# Shaping a minibinder for a Sulfurimonas chemoreceptor domain

A helical arginine marked one end of the site on this target, a chemoreceptor zinc-binding domain-containing protein from Sulfurimonas. In the starting model, the binder's backbone and side chains both met it. Beyond lay a hydrophobic strip, then an acidic patch.

Target sequence, possibly one domain of the protein: MTKKEVLKAIEHAYEYHVDQMEKVTHLVNGEKVKNPTPRMPNECEFGRWLYGDASRIKGLLGIRFYKNMELIHEFWHIQYEKIYEIYYEHDQEKGLLTKILHHRHRLSKEEFEEAQHYYKDLKQATEDLLEVLTASKRRIIALKERMFLNID

Starting 92-residue minibinder: GKLSKKEKREKDRRNRKLFRKILKEFLEATEKISDSAFEELHKAFKQYRNSFLDIIEKDEDDDDDDDEAFEKLQKIVSDFAKFASDFVKKNQ

Predicted structure:
């Protein structure tokens, strides 16, 4: 990969998580989300990059930035999983008739408040992740082009 | 006694706040040390994290009200904070 391609990948990873955070914001505000963020860390586009191309260039990204991204991203998905369960899997306790008659889920006050706690943690994790991506990008910008010559 | 569904959610929320605190302390410490020291701190953090998660797993299997588990989790967070602080001083 060239320096330009690495910078584009970091910028794409940044924008991807901004977009996923926006999707979750819409979800917790009661809006429908057409393509929900994947539940598993390794299934989302960021995770596929992190465990794919990014894992082959940890030294260029900065090994501490890479490992911090990994930890923050795992934590992000832990919070997201709870939000996902609240909004998409609460129906396990409902009877068949209720599921048939109600197409949209409406949260109880308790469920809404619980989701808000996870949402706050998710938002902070997003900010932490974006900060580490920015730091890694600054490192890449400072590297000379020749550092990328043998990366394929 | 058995915890209500609401009490289980409150316990989970409390435990997640502690977990976030230990993660934040780790991340802040990594900003203050050299690259050569990072791997040792990272390995230590994962050991504390694994101990934390093990207590949660055991507590989830025991439906009894268990302030003991919460105290153990608080101790892990405090012990890591102390470890990280000392580690940063040694590796600046």
């Amino acid at each position: 990969m060239t320096k330009k391609e690495v910078l584009k990948a970091i910028e794409h990873a940044y924008e991807y998580h901004v977009d996923q955070m926006e999707k979750v914001t819409h979800l917790v505000n009661g809006e429908k989300v057409k393509n929900p963020t994947p539940r598993m860390p390794n299934e989302c586009e960021f995770g596929r990059w992190l465990y794919g191309d990014a894992s082959r260039i940890k030294g260029l990204l900065g090994i501490r930035f890479y490992k911090n991204m990994e930890l923050i991203h795992e934590f992000w998905h832990i919070q997201y999983e709870k939000i996902y369960e609240i909004y998409y899997e609460h129906d396990q306790e409902k009877g068949l008739l209720t599921k048939i008659l109600h197409h949209r889920h409406r949260l109880s006050k308790e469920e809404f408040e619980e989701a808000q706690h996870y949402y706050k943690d998710l938002k902070q994790a997003t900010e932490d992740l974006l900060e580490v991506l920015t730091a890694s990008k600054r490192r890449i910008i400072a590297l000379k082009e020749r550092m990328f010559l043998n990366i394929d | 006694g058995k915890l209500s569904k609401k009490e289980k959610r409150e316990k989970d929320r409390r435990n997640r706040k502690l977990f976030r605190k230990i993660l934040k302390e780790f991340l802040e410490a990594t900003e203050k040390i050299s690259d050569s020291a990072f791997e040792e701190l990272h390995k230590a953090f994962k050991q504390y994290r694994n101990s934390f998660l093990d207590i949660i797993e055991k507590d989830e299997d025991d439906d009894d009200d268990d302030d003991e588990a919460f105290e153990k989790l608080q101790k892990i967070v405090s012990d890591f904070a102390k470890f990280a602080s000392d580690f940063v001083k040694k590796n600046q």

All structures and binding outcomes here were predicted by computer, and none was measured. Each round was compared with the reference, the best design up to then. Changes always refer to binder residues.

## The arginine end and the acidic patch

Round 1 made the change F38Y in helix 2, and the design was predicted to bind better. Tyrosine still lay against target R64 and K67, and added a hydrogen bond to target N68. Its hydroxyl probably suited this polar rim, although binder R49 lost its salt bridge to target E74. Y38 was kept.

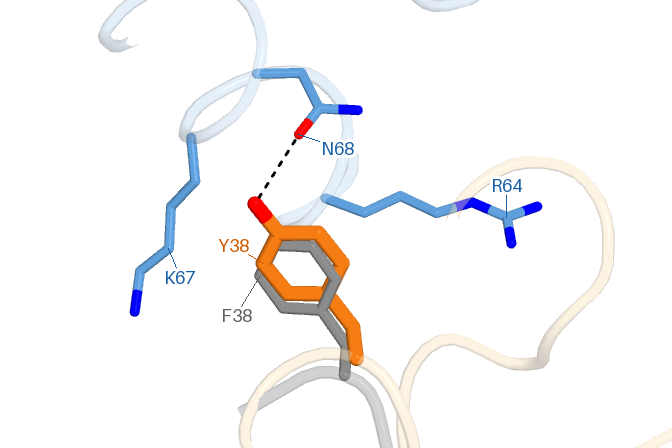
F38Y beside target R64, K67 and N68, with the old side chain gray, the new one orange and target residues blue. Each close-up shows one of several predicted models, with close polar atoms joined by dashes; the text follows the consensus of the predictions, so the two can differ.

Round 2 combined R9L in helix 1 with A69G in helix 3, and predicted binding improved. Leucine took over arginine's contact with target E114, while position 69 had no lasting target contact either way. Binder K5 paired with target E111 and the R49 bridge returned, though binder D12 neared the like-charged E114. Both changes stayed, their contributions unresolved.

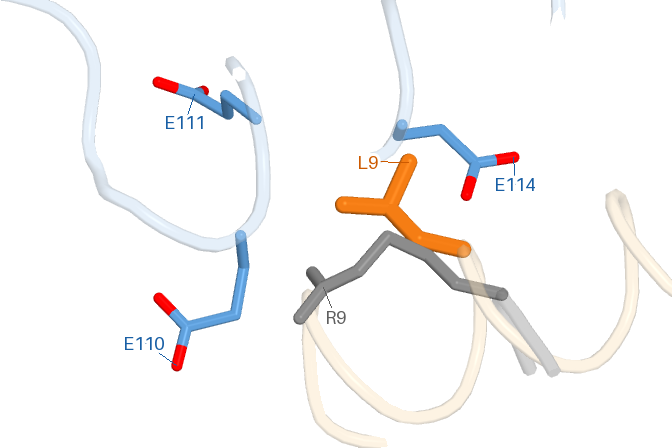
R9L with target E110, E111 and E114.

## The hydrophobic strip

Round 3 tried F26Y in helix 1, which was predicted to bind far worse. Phenylalanine had rested on target L71, but the tyrosine variant could not be placed reliably. A hydroxyl may have been unwelcome in these greasy surroundings.

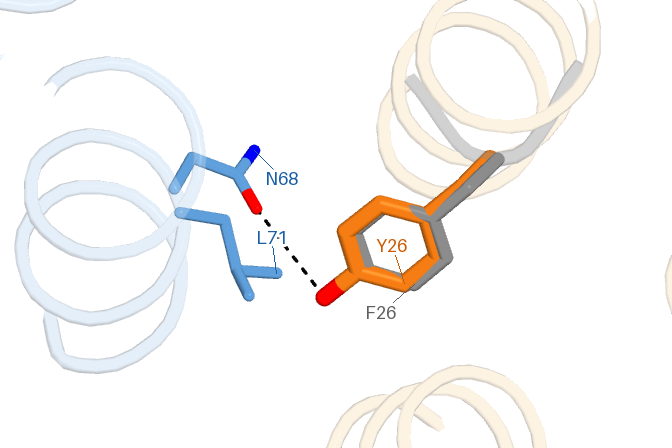
F26Y near target N68 and L71.

F26L, in round 4, was also predicted to bind much worse. Leucine only grazed target N68 and L71, the binder shifted, and its L23 lost contact with target F75. Together, these rounds suggested that the position needed both a ring's bulk and a nonpolar tip. F26 remained.

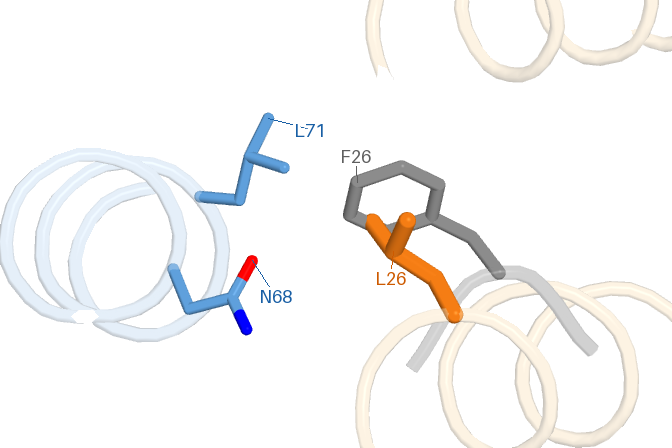
F26L near target N68 and L71.

Round 5 brought R20F in helix 1 and better predicted binding. Arginine had touched target F75 and formed a salt bridge with D121. Phenylalanine contacted both and reached target Q124, while binder K24 gained a bridge to target D128. Extending the aromatic surface around F75 plausibly outweighed the lost charge pair, and F20 joined the reference.

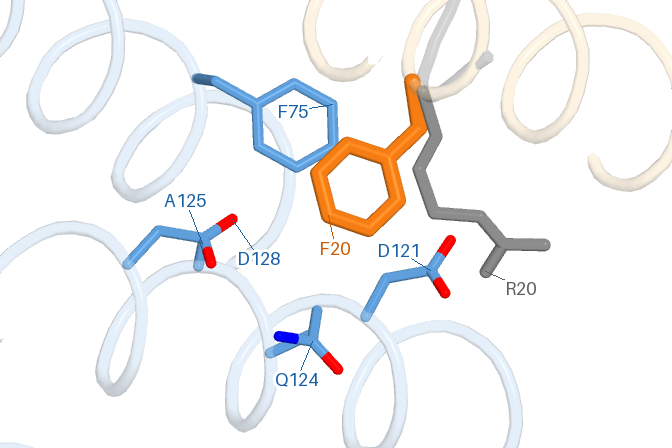
R20F among target F75, D121, Q124, A125 and D128.

## Around the edges of the strip

With T30D in round 6, the design was predicted to bind far worse. Like threonine, aspartate at this end of helix 1 hydrogen-bonded to target N68 and, through the backbone, to target R64. It even added a salt bridge to R64, but binder S34 lost its backbone bond to that arginine. The charge may have disturbed the fit of the adjoining loop, so T30 stayed.

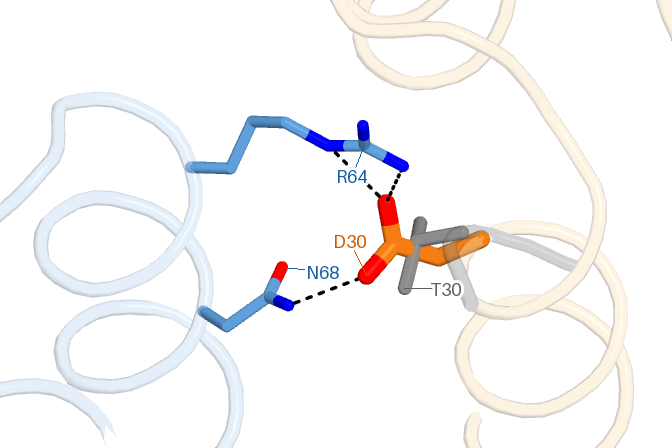
T30D with target R64 and N68.

Round 7 introduced R13P, and predicted binding fell sharply. Arginine had lain along target H117 and E114, pairing with the latter, whereas proline hardly reached H117. Binder K5, K6 and L9 also lost contacts with the acidic patch. Proline removed a useful charge and probably distorted helix 1. It was discarded.

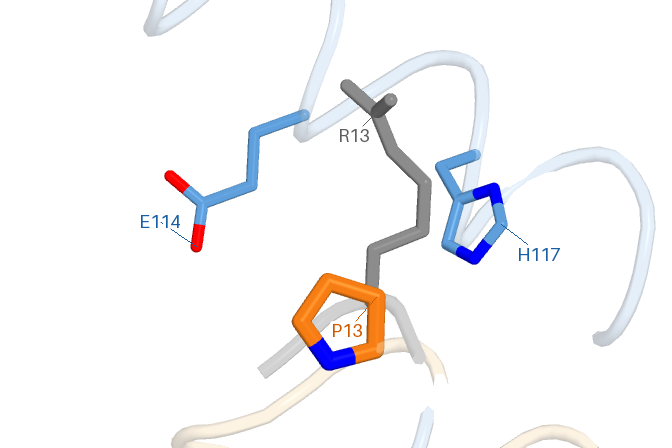
R13P beside target E114 and H117.

Round 8 paired L23M in helix 1 with Y38S, for a design predicted to bind much worse. Methionine left target F75 and only brushed L71. Serine retained target R64 but lost tyrosine's contacts with K67 and N68. Despite new contacts from binder D35 to target I63 and R139, coverage had thinned at both changed positions. Either could have been responsible, and neither was kept.

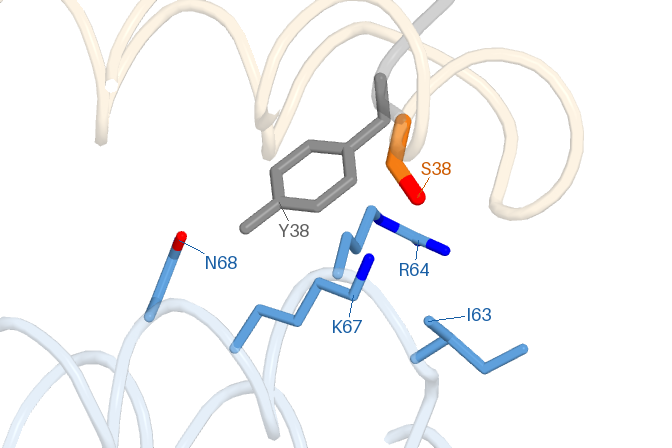
Y38S with target I63, R64, K67 and N68.

F20L and K24P, together in round 9, were predicted to bind far worse. Leucine still met target F75 and D121, exchanging Q124 for Q79, while proline gave up the bridge to target D128. A proline within helix 1 was the likelier problem, but leucine was never tested alone. Both were dropped.

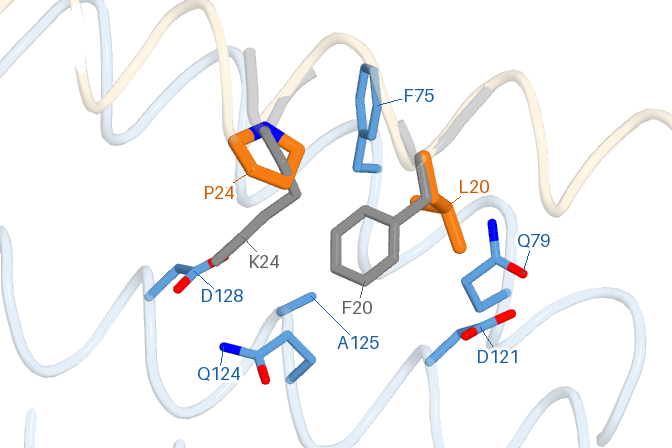
F20L and K24P near target F75, Q79, D121, Q124 and D128.

Round 10 tested R13F with F45W and gave a large drop in predicted binding. The original arginine had paired with target E114, and F45 in helix 2 had touched target L71. No trustworthy arrangement emerged for the variant, leaving lost charge and tryptophan crowding as possible explanations only. The reference stood.

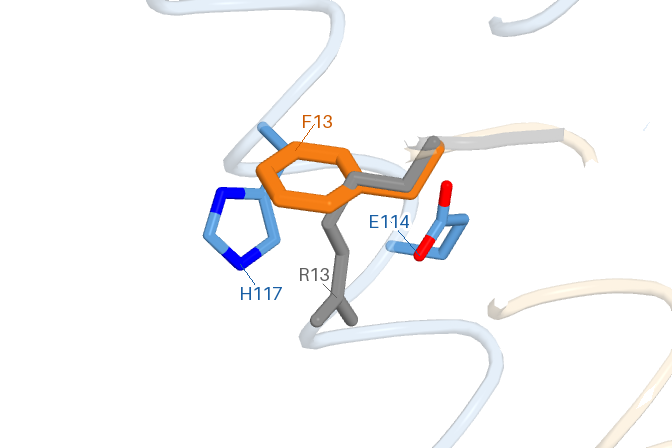
R13F near target E114 and H117, with the variant laid onto the earlier design's pose.

## Charges along the rim

Round 11 combined L9E and Y38F, and the result was predicted to bind far worse. Glutamate made only glancing contact with target E114 and Y118, perhaps repelled by the acidic patch, and binder K5 lost its bridge to target E111. Phenylalanine gave up the hydrogen bond to target N68, undoing round 1. Both may have hurt, and neither was retained.

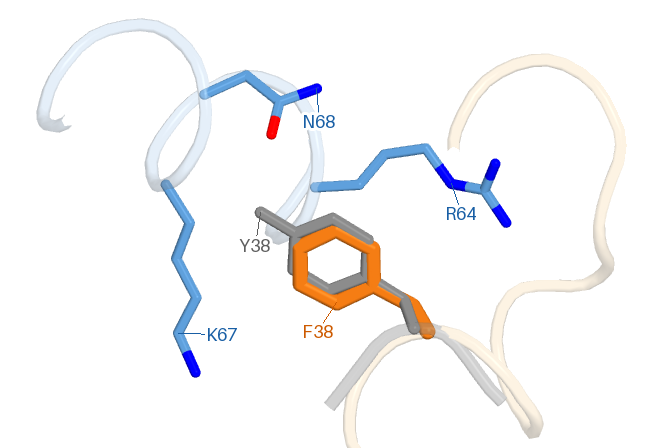
Y38F beside target R64, K67 and N68.

D35Y in helix 2, the change in round 12, was predicted to bind much worse. Tyrosine leaned on target R64 where aspartate had formed a salt bridge, and binder S34 again lost its backbone bond there. A ring seemed a poor substitute for the opposite charge, so D35 stayed.

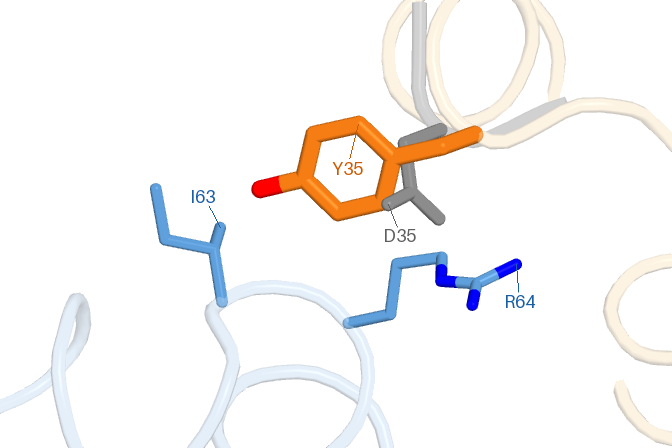
D35Y next to target I63 and R64.

Round 13 made R49A in helix 2, and predicted binding was far worse. Alanine could not replace the bridge to target E74, and more distant contacts slipped, including binder R13's pairing with target E114. Since round 1 had improved while losing the E74 bridge, arginine's length may have mattered as well as its charge. R49 remained.

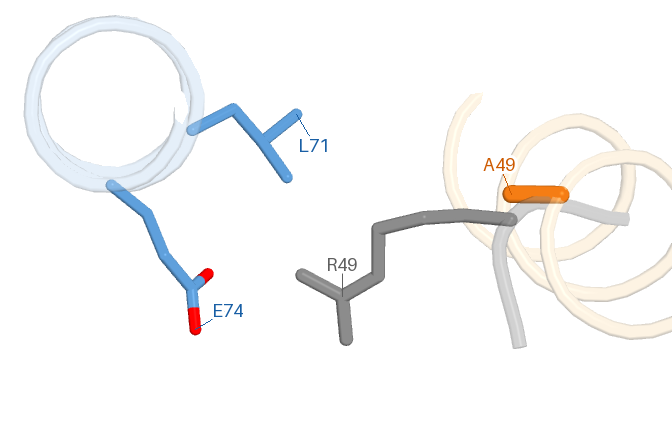
R49A near target L71 and E74.

K6R in round 14 left predicted binding about the same. Arginine preserved lysine's contact with target E110 and added a salt bridge, which perhaps counted for little at the exposed start of helix 1. The reference kept K6.

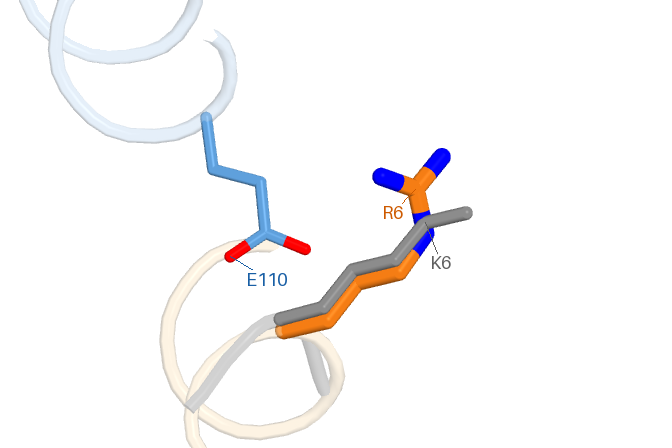
K6R beside target E110.

## Along helix 1

Round 15 joined S4T, in the opening loop, with K21I, and the design was predicted to bind better. Neither position held a target contact before or after. Binder K17 gained a bridge to target D121 and binder L53 met target I78, but the contacts did not reveal how either change helped. Both were carried forward.

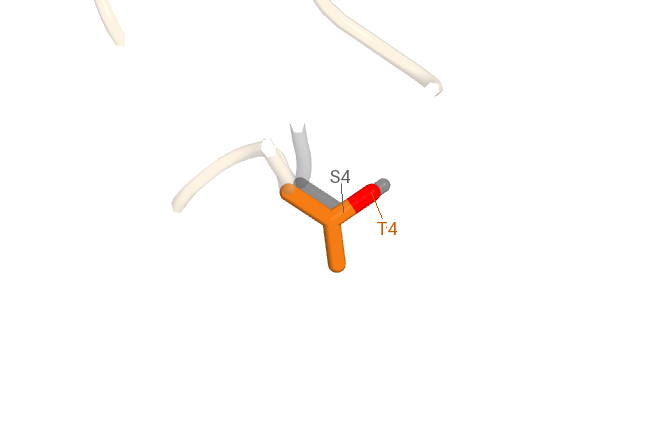
S4T, with no target residue close enough to be drawn.

F19L with L23Y, in round 16, was predicted to bind about as well as the reference. Leucine at 19 kept target F75 but lost I78. Tyrosine at 23 spread from F75 to target L71 and I72 and hydrogen-bonded to D128. Binder K17's bridge and I33's backbone bond to target R64 disappeared, so gains and losses may have cancelled. Neither change was adopted.

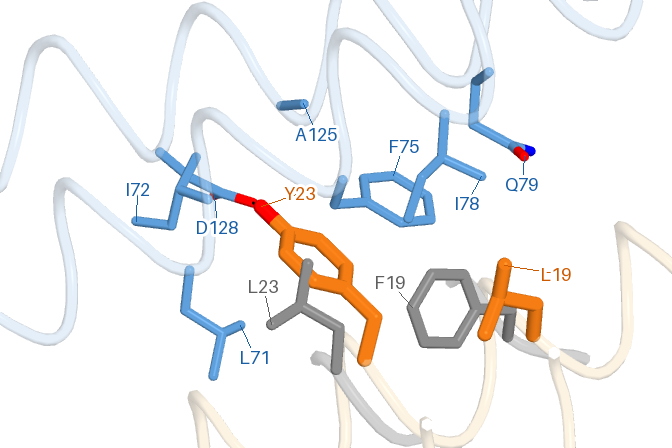
L23Y and F19L among target L71, I72, F75, I78 and D128.

## The whole interface

The best design came from round 15 and carried S4T, R9L, R20F, K21I, F38Y and A69G. It was predicted to bind far better than the start, with a confidently modelled interface.

Final sequence: GKLTKKEKLEKDRRNRKLFFIILKEFLEATEKISDSAYEELHKAFKQYRNSFLDIIEKDEDDDDDDDEGFEKLQKIVSDFAKFASDFVKKNQ

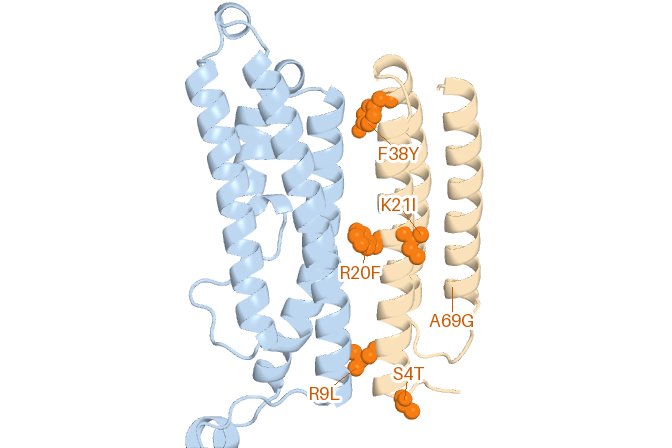
The final complex, with the target pale blue, the binder pale orange and side chains that differ from the start as orange spheres.

The predictions favored nonpolar cover over target L71, I72, F75 and I78, supplied by binder F19, F20, L23, F26, L27, F45 and L53. Phenylalanine was preferred to arginine at 20, and to both tyrosine and leucine at 26. Around target R64, K67 and N68, they favored tyrosine at 38, aspartate at 35 and threonine at 30, with the loop's backbone bonds to R64 intact.

Along the acidic rim, the favored design set binder R13 against target E114 and R49 against E74, with lysines facing E111, D121 and D128. An added salt bridge did not guarantee a predicted gain. The predictions argued against prolines within helix 1, aspartate at 30 and the loss of charged partners for target R64 or E74. Less certainly, since they were tested only in pairs, they also disfavored glutamate at 9 and serine at 38.